Side-chain changes in a minibinder against a cohesin domain-containing protein

The starting design is a 93-residue minibinder that lays its strands and adjoining loops against a cohesin domain-containing protein from a marine sediment metagenome. The structures are models, so every effect on binding described here is a prediction and not a measurement.

Target: MPGFEPQTDIGIVVVPLDAALETTPTVVEVALLGCPVGANMQIELLSVGFRTNTLPVDSAGTGTILVDIEFIDSSGSPDVSNLLANYDVEAATVLIYNSVWRGSQIMEAGDVINAEVASDGTHNTASEGAALIVEYRVLRHS

Starting design: SPREEIMKHFTEEDLEEIKNQVKDAFDEAGFNVKDIELELAAFPKFLALVFYLVSESGREAELDIMYNKKGNPVFINIVVDGRFRQIYIPQKQ

Binder F43, V50, Y52, E62 and D64 gather around the target loop at V37 to A39. Binder F46, F75 and F84 cover largely nonpolar strand surface, including target I72, V112, A31 and L33. Each design is compared with its parent, the best design up to that point, and mutations always refer to the binder.

The first design carries K45R, at a loop lysine that rests on target I72 and V80. The mutation is predicted to make the binder more potent than its parent. Arginine keeps that packing and adds a salt bridge to target D79, the likely source of the gain. K45R is carried forward.

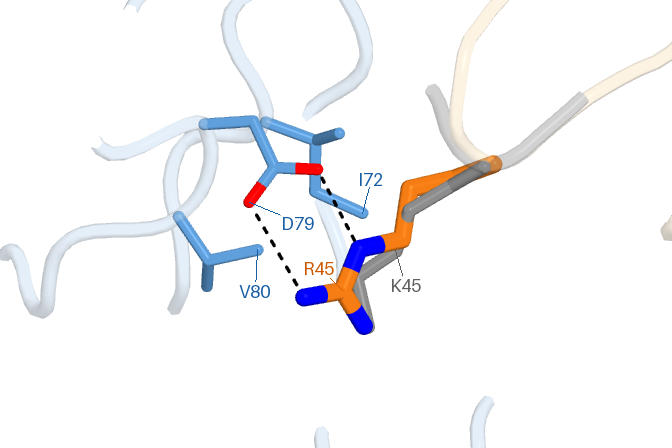
K45R beside target I72, D79 and V80, with the old side chain gray, the new one orange and target residues blue. Each close-up shows one of several predicted models, with close polar atoms joined by dashes; some don't hold up in repeat predictions, and the text doesn't count them.

The next design combines R45K, at the arginine paired with target D79, and V74L, at a valine that grazes target A31. The predicted outcome is a wash, and the parent stays. The salt bridge disappears while L74 settles against A31, so the two effects may cancel.

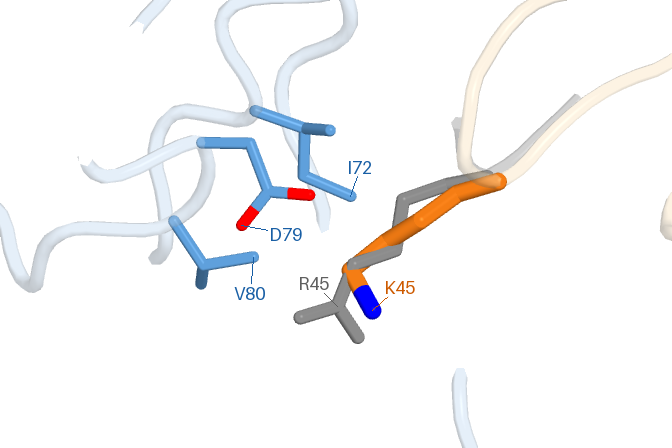
R45K with target I72, D79 and V80.

F84L replaces a strand 5 ring that touches target L33, P36, I43, Y136 and V138. The predicted effect is weaker binding. Leucine gains a backbone hydrogen bond to Y136 but loses L33 and V138, suggesting that it is too small to span this patch.

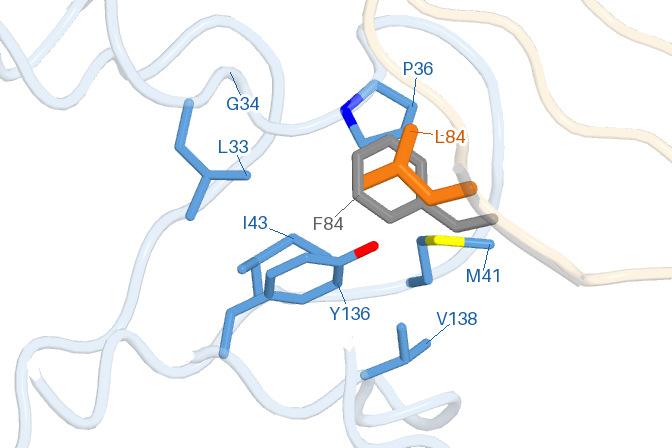
F84L with target L33, P36, I43, Y136 and V138.

N77L and R85Y change an asparagine that skims target G34, C35 and P36 and an arginine that brushes target Y136. This variant is predicted to bind more tightly and becomes the parent. L77 packs against G34 and C35, and binder F75 now reaches target L33. Y85 makes no lasting contact, which points to the nonpolar packing of leucine, although neither mutation is tested alone.

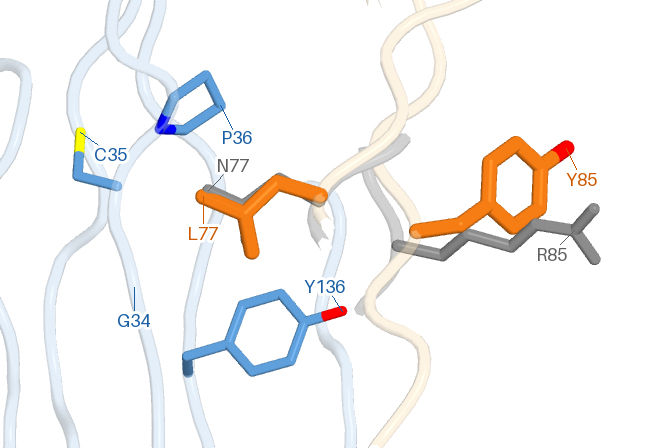
N77L and R85Y with target G34, C35, P36 and Y136.

L77N removes the leucine lying on target G34 and C35, while G82Y replaces a loop glycine whose backbone bonds to target R140. Together they greatly weaken predicted affinity. N77 touches only target P36, and binder Q86 loses a hydrogen bond to the target L32 backbone, though the R140 bond survives. Lost packing probably contributes, and tyrosine may also strain a loop suited to glycine.

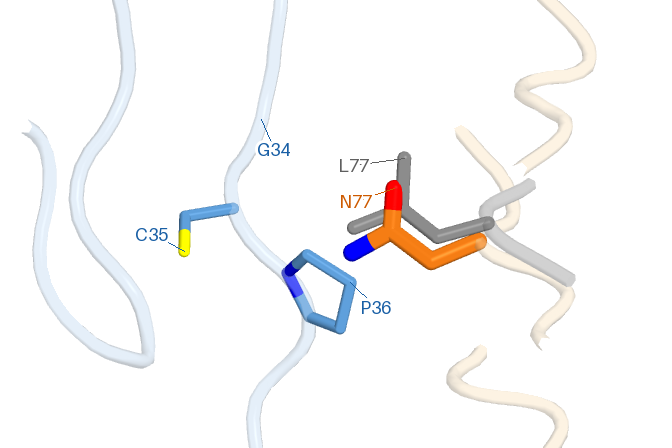
L77N with target G34, C35 and P36.

F46V and R83K alter a ring seated on target I72 and V112 and an arginine at the edge of target R140. When they are introduced, modeled binding is weakened. V46 only grazes target G110 and V112, and K83 has no stable contact. Removing the ring's nonpolar surface is the more plausible cause.

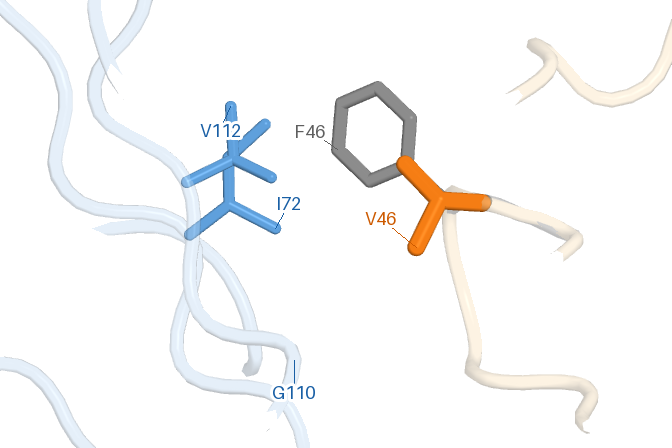
F46V with target I72, G110 and V112.

R45K returns with F46Y, changing the partner of target D79 and the ring on target I72 and V112. The binder is expected to be about as potent as its parent, which is retained. The salt bridge is lost, but Y46 preserves the packing and hydrogen-bonds to target N114, possibly compensating.

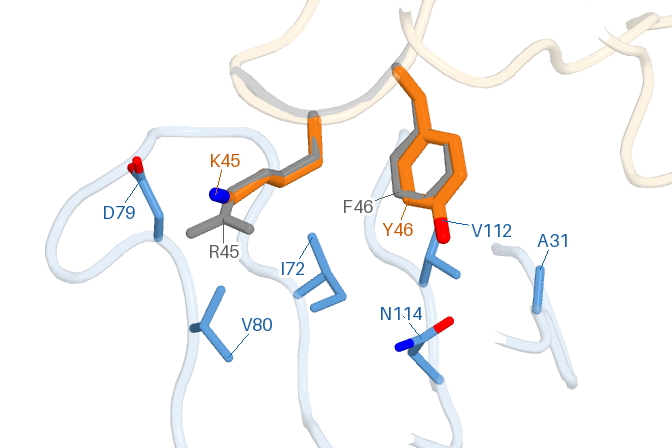
F46Y and R45K with target I72, D79, V80, V112 and N114.

A41V, P44K and F46Y replace an alanine just reaching target V37, a proline on target S74 and D79, and the same ring on I72 and V112. The computed result is neither a gain nor a loss, and none is kept. V41 packs on V37, K44 retains only D79, and Y46 packs as before without the N114 bond. The hydroxyl appears tolerated but is not a dependable bonding partner.

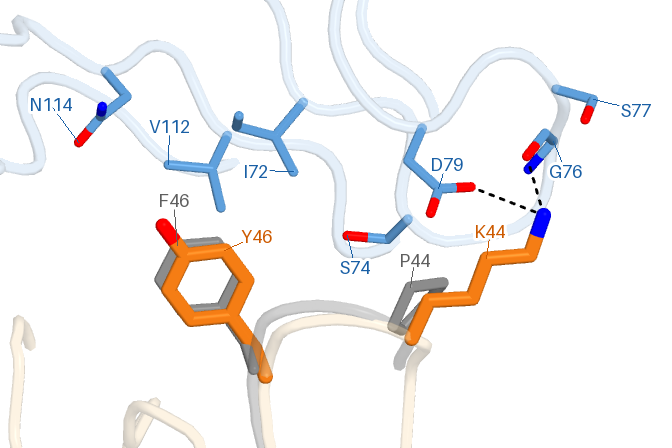
F46Y and P44K with target I72, S74, D79, V112 and N114.

F75W and Y88F alter a ring covering target A31, L33, G34 and V112 and a tyrosine on target V15 and P16. Predicted binding gets much weaker. W75 adds target L32, but F88 barely reaches A31. Binder R45 trades target D79 for E29, binder F46 leaves target I72, and binder L77 leaves target C35. Such scattered changes suggest that the binder shifts, perhaps to accommodate the larger tryptophan.

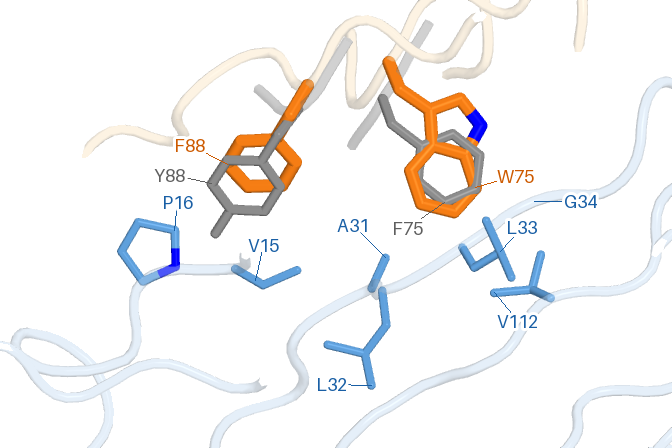
F75W and Y88F with target V15, P16, A31, L32, L33, G34 and V112.

The following design contains E62D, F75Y and L77I. The glutamate hydrogen-bonds to the backbone of target V37, G38 and A39, the ring covers the target patch around L33, and the leucine lies on target G34 and C35. The variant is predicted to bind more weakly than the parent. D62 merely touches A39, Y75 loses L33, and I77 adds target P36. Aspartate is probably too short for the loop bonds, although the three effects cannot be separated.

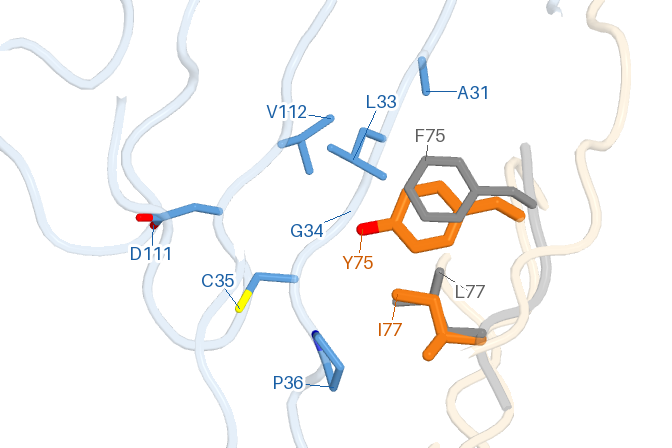
F75Y and L77I with target A31, L33, G34, C35, P36 and V112.

E62Q alone changes the glutamate bonded to that target loop. It sharply lowers predicted affinity. Glutamine still bonds to V37 and A39 but not G38, while binder D64 and V79 lose packing on target V37 and A39, respectively. Length alone is therefore insufficient. A carboxylate accepts hydrogen bonds at both oxygens and likely fits the row of backbone NH groups better than an amide.

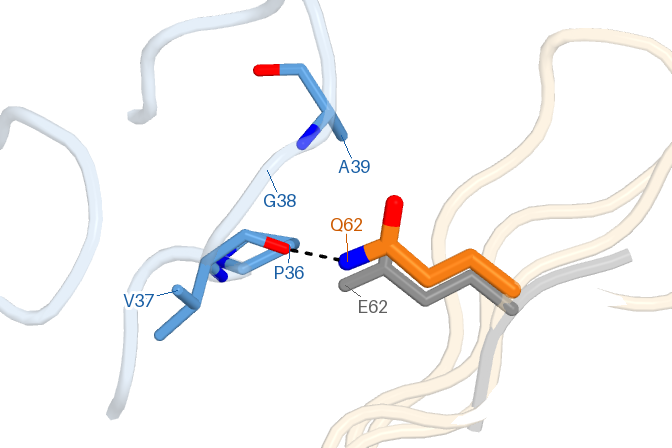
E62Q with target P36, V37, G38 and A39.

R45M, Y52F and V74N replace residues that contact target I72 and D79, G38, and A31, respectively. With all three introduced, modeled binding is greatly weakened. M45 keeps only I72, F52 remains on G38, N74 barely meets A31, and binder F75 loses target L33. The missing salt bridge and a polar group at a nonpolar contact may both contribute.

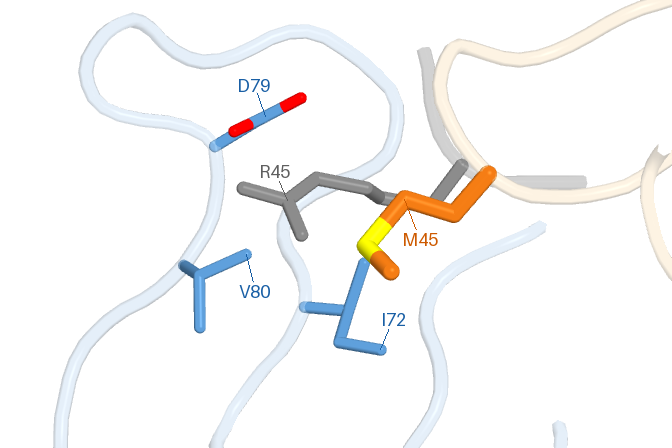
R45M with target I72, D79 and V80.

A41V, M66Q and V74L act on an alanine grazing target V37, a methionine loosely touching target V37, G110 and V112, and a valine on target A31. The combination is predicted to make the binder more potent, and all three are carried forward. V41 packs on V37, L74 stays on A31, and Q66 hydrogen-bonds to the G110 backbone. Binder F84 gains target M41, while binder P44 loosens its contacts. A41V and V74L each appeared earlier in neutral combinations, making the glutamine bond a plausible but unproven explanation.

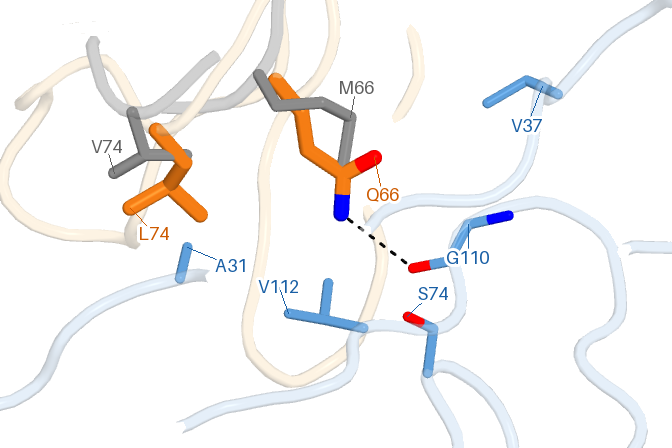
M66Q and V74L with target A31, V37, S74, G110 and V112.

P44R replaces the proline, which now only skirts target S74 and D79. The predicted outcome is no real change, so the parent stands. R44 forms a salt bridge with D79, perhaps adding little because binder R45 already pairs with that charge in the parent.

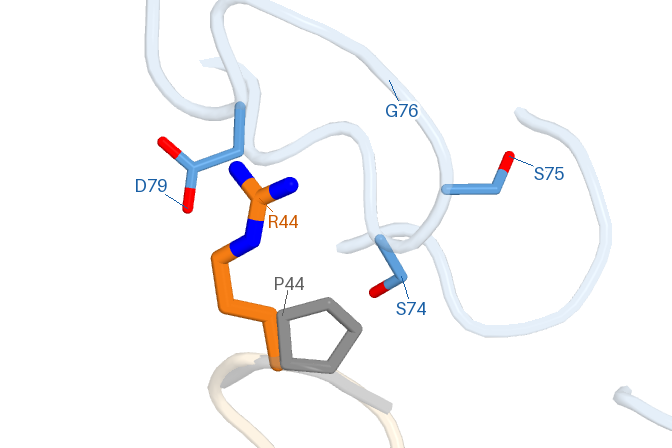
P44R with target S74, S75, G76 and D79.

F43L, D64N and F84M change a ring on target V37, S74 and G110, an aspartate bonded to the V37 backbone, and the ring spanning target P36, M41, I43, Y136 and V138. Binding is expected to get weaker. L43 and N64 both lose packing on V37, although the hydrogen bond remains, and M84 loses M41 and V138. The bonds from binder Q66 to target G110 and binder G82 to target R140 also disappear. Reduced aromatic coverage is a reasonable explanation, consistent with F84L.

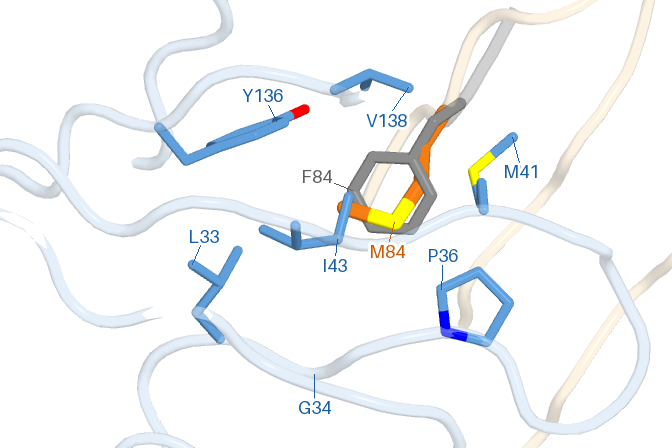
F84M with target P36, M41, I43, Y136 and V138.

F43A and E62R replace the ring on target V37, S74 and G110 and the glutamate holding the target loop. The variant is predicted to bind far more weakly. The model cannot place it reliably, so its contacts are unknown. Both the lost ring and a positive group facing backbone NH groups are chemically plausible causes.

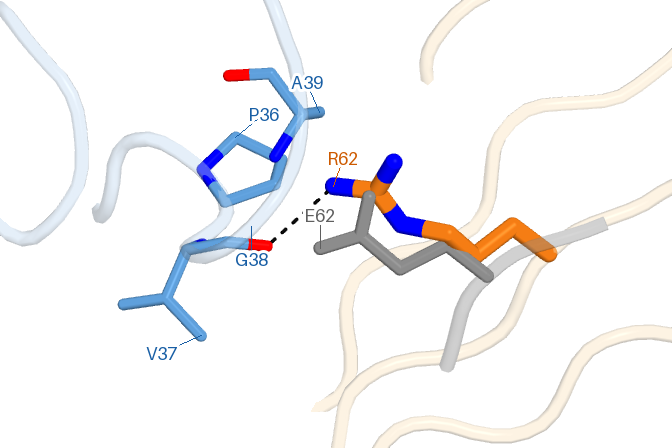
E62R with target P36, V37, G38 and A39.

Q91A changes a glutamine near the C terminus that has no persistent target contact. It leaves predicted affinity essentially as it is and is not adopted. Alanine makes no steady contact either, consistent with a position outside the interface.

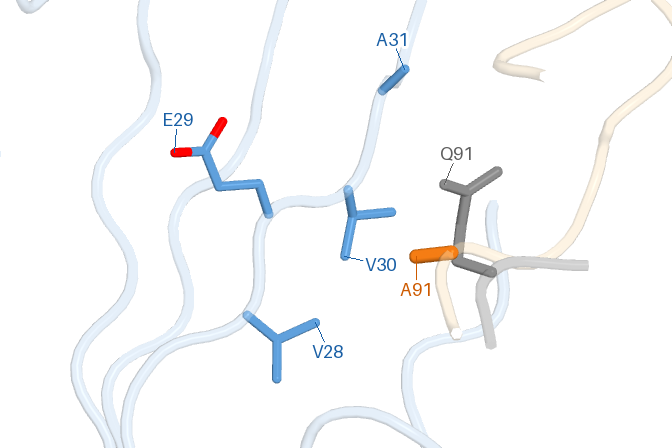
Q91A with target V28, E29, V30 and A31.

The best design overall carries A41V, K45R, M66Q, V74L, N77L and R85Y. It is predicted to bind far better than the starting design, and its interface is modeled with confidence.

Final design: SPREEIMKHFTEEDLEEIKNQVKDAFDEAGFNVKDIELELVAFPRFLALVFYLVSESGREAELDIQYNKKGNPLFILIVVDGRFYQIYIPQKQ

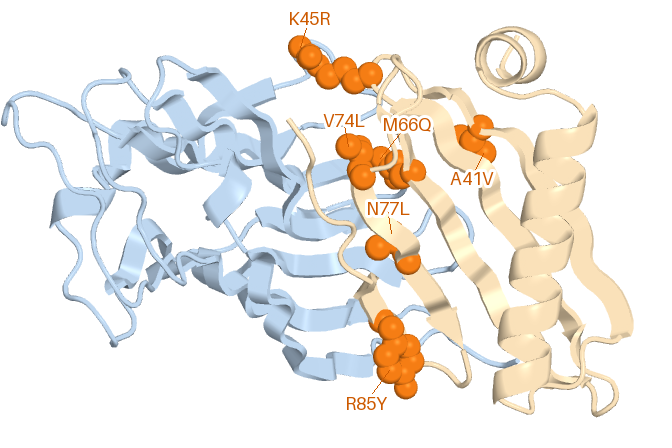
The final complex, with the target pale blue, the binder pale orange and side chains that differ from the start as orange spheres.

The predictions favor a binder that meets the backbone of target V37 to A39 with glutamate at position 62, and covers the neighboring nonpolar surface with aromatic rings at 46 and 84. Position 46 appears to accept phenylalanine or tyrosine, while 84 does better with phenylalanine than leucine. Evidence from combined mutations also favors retaining F43, D64, F75, G82 and Y88, with leucine at 77 against target G34 and C35 and a nonpolar residue at 74 against target A31. Arginine at 45 pairs with target D79, and glutamine at 66 can bond to the target G110 backbone. The models argue most clearly against removing the charge at 62 or shrinking the ring at 84, and more tentatively against shortening 62, shrinking 43 or 46, enlarging 75, or placing asparagine at 74 or 77. An additional positive charge at 44 offers no predicted benefit.